# Reshaping a minibinder against a DUF2344 protein

The target was a DUF2344 domain-containing protein from an unclassified Candidatus Omnitrophota organism; the sequence used may be one domain of it. The site combined a lysine-rich loop, the neighbouring strand, nonpolar helical side chains and the target's N-terminus.

Target sequence: MNDIKFPLKVRFYKGNDMRYFSALDLVRVFERALRRTSLPLYFTKGFSPRVKMSFSRALKLGVEGEIEVTFYFTREISADELKGKLSSQLPDGLIMAD

Starting 93-residue minibinder: NKEKKFANILDDLLDYAAEYLGIPVYFYDPEDYEDQYELLGIIKKNKKARKIFKKFAKKEYGKELSKLGIDVDEDDDEEFLKNILNKIKKLMQ

Here is the predicted structure of the unmutated complex.
């Protein structure tokens, strides 16, 4: 039985206080924040399922910039619903774009 | 759409096999066939990863893959991976 996954691609601005976070640090930040929401997260297949997400190739360590990430859910989620539930769970230096 | 269905199945298979190899798949775009092709190449080079990939593919997506023209009863793990790679290569054209 195939799981259905609903992608939602969104952009974040990475501020100065997040400048030194590695790409894997950002994954951990997003995973922890998403788990604190009630959103219906899609988890990877495997023995140690993780919150599924995929970053565009635009990530640059040590620089301010825009991050484009796809989150995956088990039902369709709007950008507005995601913003409403996720923004308060993120550190100040990571702001969801409109 | 057969291409979208194949891509979705492949995405799940890659997550599973990459976990075995400890590859952080977060930086591979599941909608980018070049990224999927690269990941499959890495998996194909590892004997145990090939076996896990094929076993999981047949168990979870056997009927769907067969409808998409993939020989799910292929005994050779490396040949199975080559067949998947060939299908991606055609989609990249």

All structures were predicted, and every effect on binding was computed from those models rather than measured.

At the start, the binder's first helix presented Asp11, Asp12 and Asp15 to target Lys5 and Lys52, and Tyr16 and Glu19 to the target loop around Gly46. In the following binder loop, Tyr26 paired its backbone with target Phe55, and Phe27 lay against target Ala23 and Leu24.

## Design 1: K5L

K5L was predicted to stabilize the complex. Neither lysine nor leucine at this position in the binder's first helix held a lasting contact with the target, so the contacts do not explain the gain. The variant became the current lead.

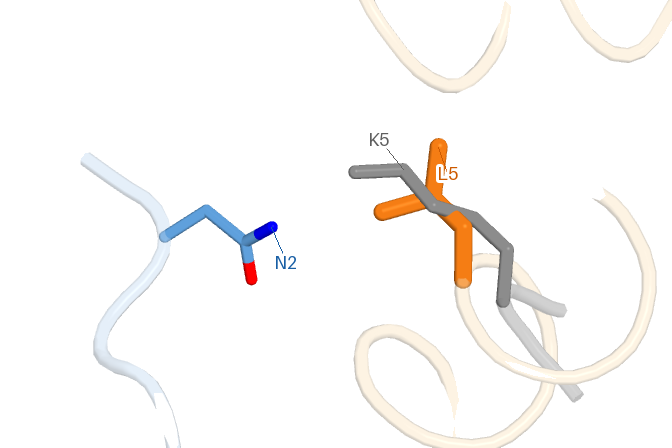
K5L near target Asn2, with the old side chain in gray, the new one in orange and target residues in blue. In every panel, a dashed line is a polar contact in that particular model; a bond that most other predictions lack is treated as absent in the text.

## Design 2: F56M

F56M left the ranking essentially unchanged. Phe56, in the binder's third helix, had rested against target Lys45, which methionine did not reliably touch. Elsewhere, binder Asp15 gained packing and a backbone hydrogen bond with Lys45, while binder Tyr26 lost target Leu24. These shifts may have cancelled out, and Phe56 stayed.

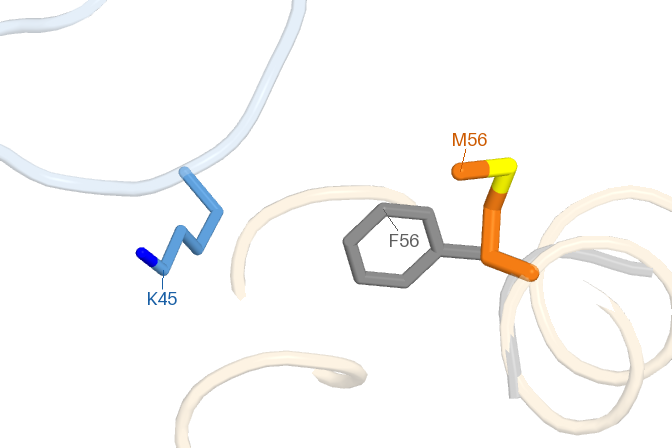
F56M beside target Lys45.

## Design 3: L5Q

L5Q brought neither a predicted gain nor a loss. Glutamine only grazed target Asn2, where leucine had no persistent partner. Since a polar side chain did as well, the earlier gain probably did not depend on hydrophobicity. Leu5 was kept.

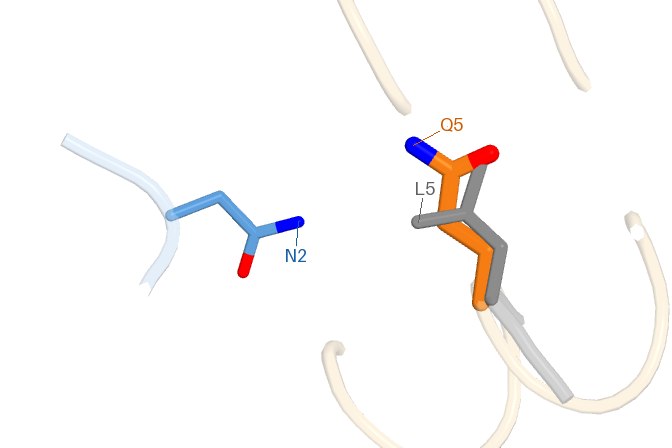
L5Q with target Asn2.

## Design 4: D11N

With D11N, the binder was far less likely to bind, by the model. Asp11, in the first helix, had lain against target Lys5 and formed salt bridges with both it and Lys52. Asparagine keeps the shape but gives up the charge and adds a hydrogen-bond donor, possibly a poor match for lysines. The variant could not be placed reliably on the target, so the cause remained uncertain, and it was dropped.

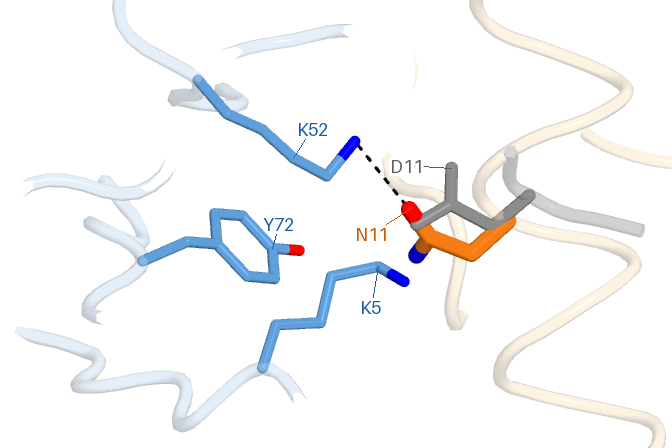
D11N among target Lys5, Lys52 and Tyr72.

## Design 5: D15S and P30E

Together, D15S and P30E produced a large predicted loss. Binder Asp15 had sat against target Thr44 and paired with Lys52, while Pro30, in the binder loop, only brushed Lys52, Ser54 and Tyr72. No dependable binding mode emerged. Losing the salt bridge or the proline's backbone restraint could each have been responsible, and neither substitution was retained.

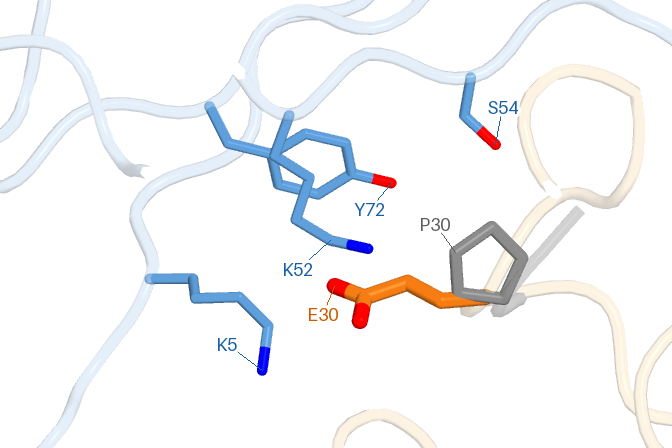
P30E with target Lys5, Lys52, Ser54 and Tyr72.

## Design 6: E38D and Y61F

The pair E38D and Y61F ranked level with the current lead. In the binder's second helix, Glu38 had formed a salt bridge with target Arg57, which the shorter aspartate scarcely reached. In the third helix, the ring at position 61 traded target Met1 for Asn2, and binder Tyr26 again lost target Leu24. The salt bridge appeared dispensable, but the pair was not adopted.

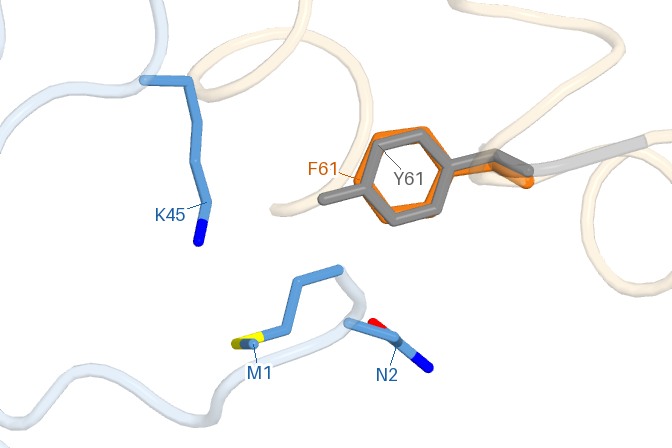
Y61F with target Met1, Asn2 and Lys45.

## Design 7: E64S

E64S made no appreciable difference in silico. In the current lead, this third-helix position had no stable target partner, and serine found none. The bridge from binder Glu38 to target Arg57 disappeared, again without evident cost. Glu64 remained.

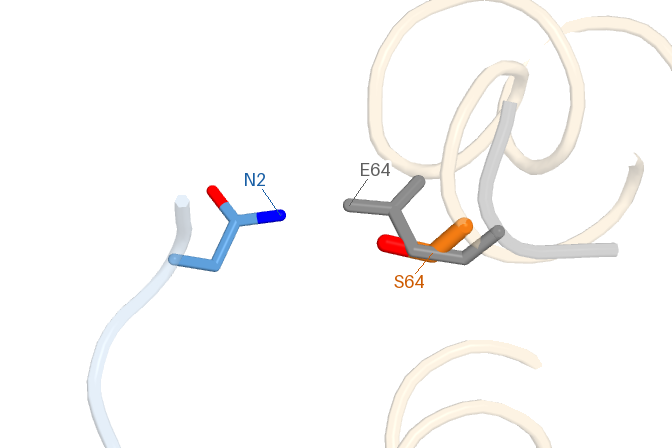
E64S near target Asn2.

## Design 8: E19H and F27K

Combining E19H with F27K was predicted to destabilize the complex severely. Binder Glu19 had lain along target Gly46 and Phe47, hydrogen-bonding to the backbone of Phe47 and Ser48. Binder Phe27 had covered target Ala23, Leu24, Phe55 and Lys60, and its backbone had bonded to Lys60.

Histidine is a poor substitute for a carboxylate at backbone NH groups, and lysine would bring positive charge to a largely nonpolar patch beside Lys60. Either might have hurt, but the model found no convincing placement, and both were discarded.

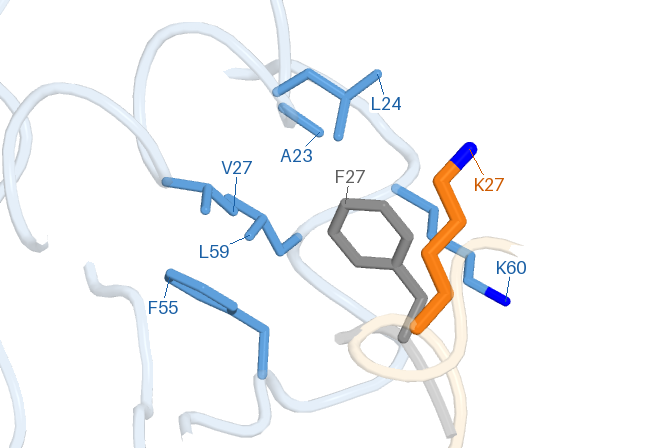
F27K laid onto the earlier design's pose, with target Ala23, Leu24, Val27, Phe55, Leu59 and Lys60.

## Design 9: E19D

E19D outperformed the current lead in silico. Aspartate, in the binder's first helix, preserved the hydrogen bonds to the backbone of target Phe47 and Ser48 and stayed against Gly46, giving up only the packing with Phe47. A shorter carboxylate has less flexibility to lose on binding, which may explain the advantage. Asp19 was carried forward.

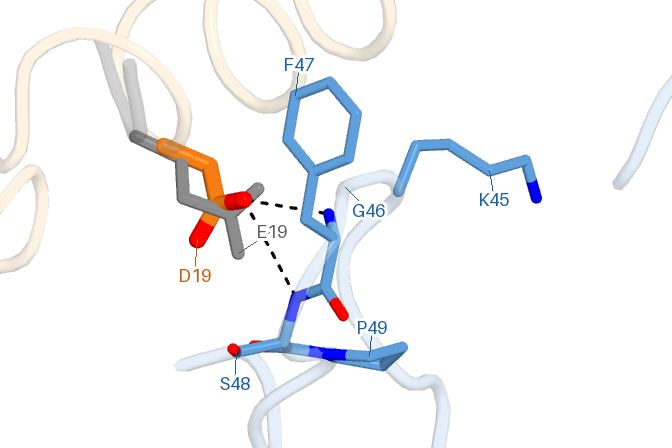
E19D at the target loop from Lys45 to Pro49.

## Design 10: Y16V

Y16V ranked worse than the current lead. Binder Tyr16 had spanned target Lys45, Gly46 and Phe47, whereas valine fell short of Phe47. Binder Asp19 also lost its packing with Gly46, and a new salt bridge from binder Asp12 to target Lys45 did not compensate. The broad ring probably covered this loop better than a small branched side chain, which also suits a helix less well. Tyr16 was retained.

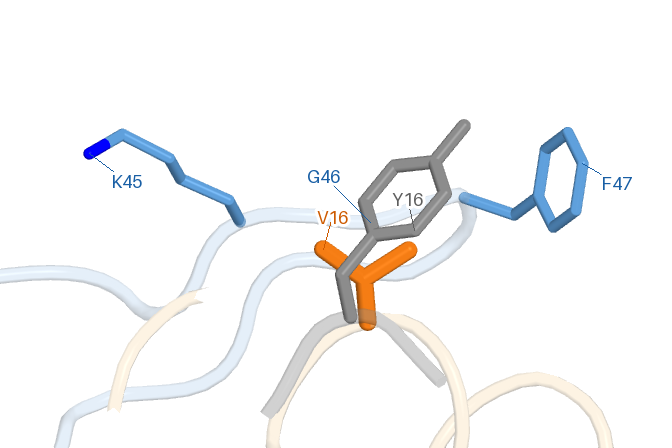
Y16V against target Lys45, Gly46 and Phe47.

## Design 11: E31T

The model was indifferent to E31T. Glu31, in the binder loop, had only skimmed target Pro7, and threonine made no consistent contact. There was apparently little to lose here, and the current lead stood.

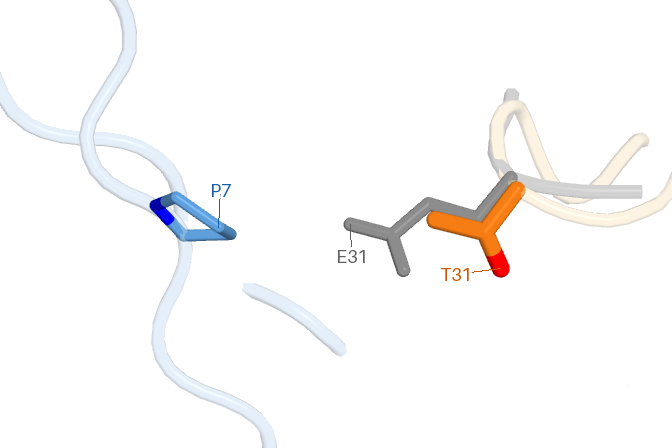
E31T near target Pro7.

## Design 12: F27Q

F27Q performed on a par with the current lead in silico. Glutamine kept none of the ring's contacts with target Ala23, Leu24, Phe55 and Lys60. However, binder Lys4 gained a salt bridge with target Asp3, and binder Leu5 and Asn8 settled against target Asn2 and Ile4, respectively, while binder Tyr61 left Asn2. These new contacts may have offset the loss. Phe27 was kept, although it was not indispensable in the model.

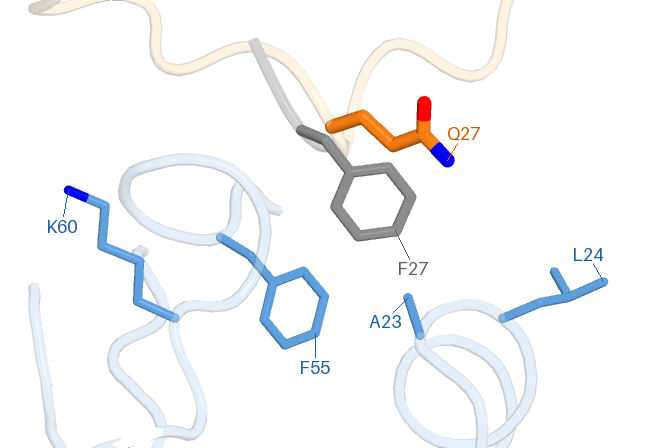
F27Q with target Ala23, Leu24, Phe55 and Lys60.

## Design 13: D11S

D11S gave a predicted gain and became the current lead. Binder Asp11's salt bridges and its packing with target Lys5 gave way to a hydrogen bond from serine to target Lys52. Lost charge alone therefore seems an inadequate explanation for D11N, although that variant was made before Asp19 was in place. A small hydroxyl may fit beside the lysines more easily than an amide, while costing less to desolvate than a carboxylate.

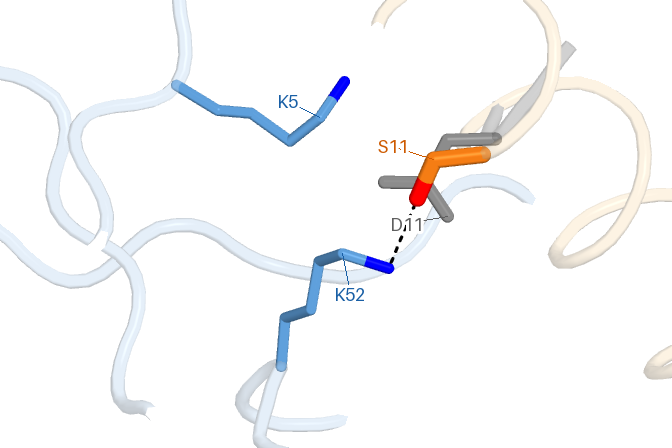
D11S beside target Lys5 and Lys52.

## Design 14: V25T and F56Y

With V25T and F56Y, the binder was more likely to bind, by the model. Position 25, in the binder loop, had no regular target contact before or after, and Tyr56 leaned on target Lys45 as phenylalanine had. Each substitution introduced a hydroxyl, but the contacts do not account for the gain, and neither can be credited alone. Both entered the current lead.

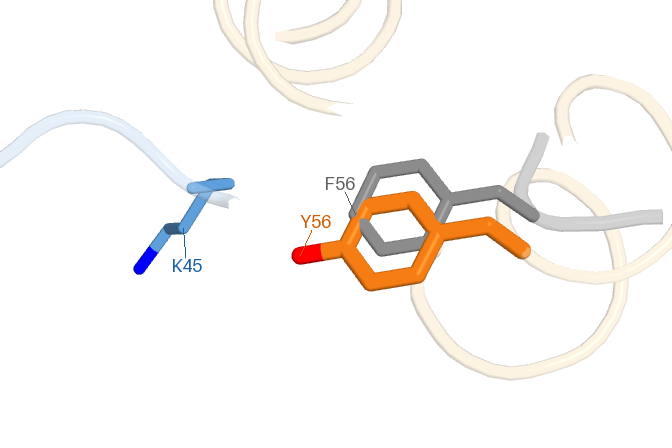
F56Y against target Lys45.

## Design 15: F27M and P30G

F27M with P30G underperformed badly in silico. Binder Met27 kept the packing and backbone hydrogen bond with target Lys60 but lost Ala23, Leu24 and Phe55. Glycine gave up the proline's light touch on target Lys52, Ser54 and Tyr72. Because F27Q had been tolerated, a more flexible loop is a plausible contributor, though P30G was never tested alone. Neither was kept.

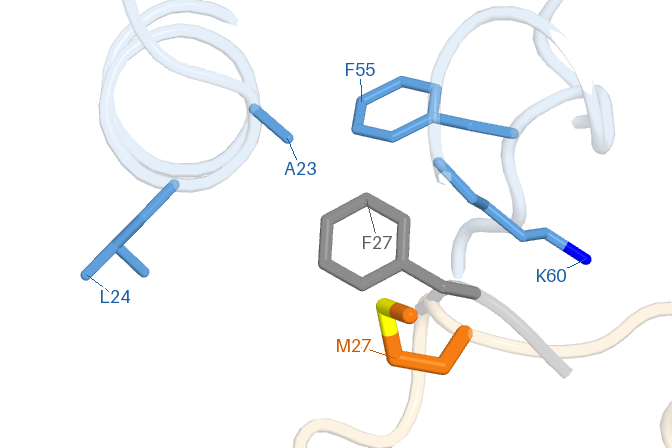
F27M with target Ala23, Leu24, Phe55 and Lys60.

## Design 16: N1S

N1S had no clear predicted effect. The binder's first residue did not engage the target as either asparagine or serine, and the substitution was not taken up.

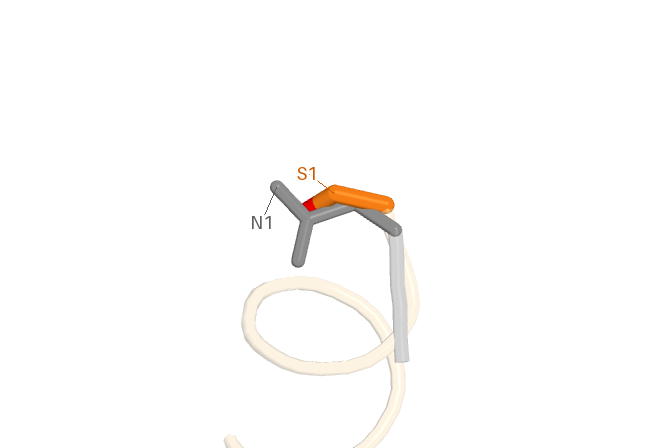
N1S, with no target residue close enough to be drawn.

## What the predictions favor

The best design overall was design 14, carrying K5L, D11S, E19D, V25T and F56Y. It ranked far better than the start, and its interface was predicted with confidence.

Final sequence: NKEKLFANILSDLLDYAADYLGIPTYFYDPEDYEDQYELLGIIKKNKKARKIFKKYAKKEYGKELSKLGIDVDEDDDEEFLKNILNKIKKLMQ

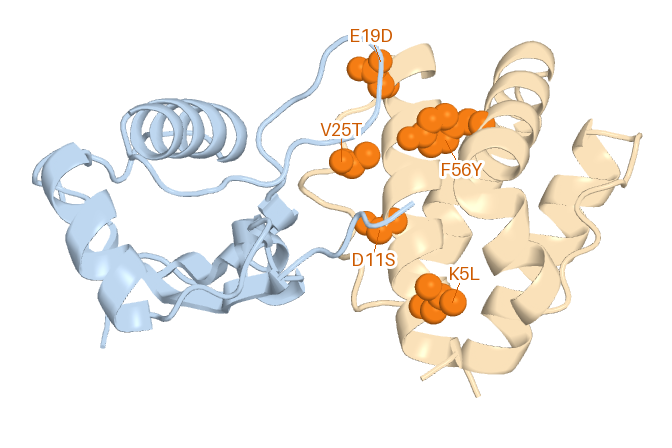
The final complex, with the target in pale blue, the binder in pale orange and side chains that differ from the start as orange spheres.

In the models, the binder's first helix carried much of the interface. The predictions favor a small hydroxyl at position 11 for target Lys52, a broad ring at 16 over target Lys45 to Phe47, and a short carboxylate at 19 for the backbone of Phe47 and Ser48. Binder Asp12 and Asp15 supplied salt bridges to target Lys5 and Lys52, and Asn8 hydrogen-bonded to target Asp3 and Lys5, though none of these was varied alone.

In the binder loop, Tyr26, which was never substituted, paired with the backbone of target Phe55 and covered Leu24, Val27 and Met53. Phe27 filled the adjoining nonpolar patch, although glutamine was tolerated there. Binder Asp32 and Asp35 met target Arg57, and Tyr56 flanked target Lys45.

The predictions argue against asparagine at binder position 11 and valine at 16. They also counsel caution over the pairs D15S with P30E, E19H with F27K, and F27M with P30G. Both variants that replaced Pro30 fared much worse, so keeping the proline is prudent, even though its own contribution was never isolated.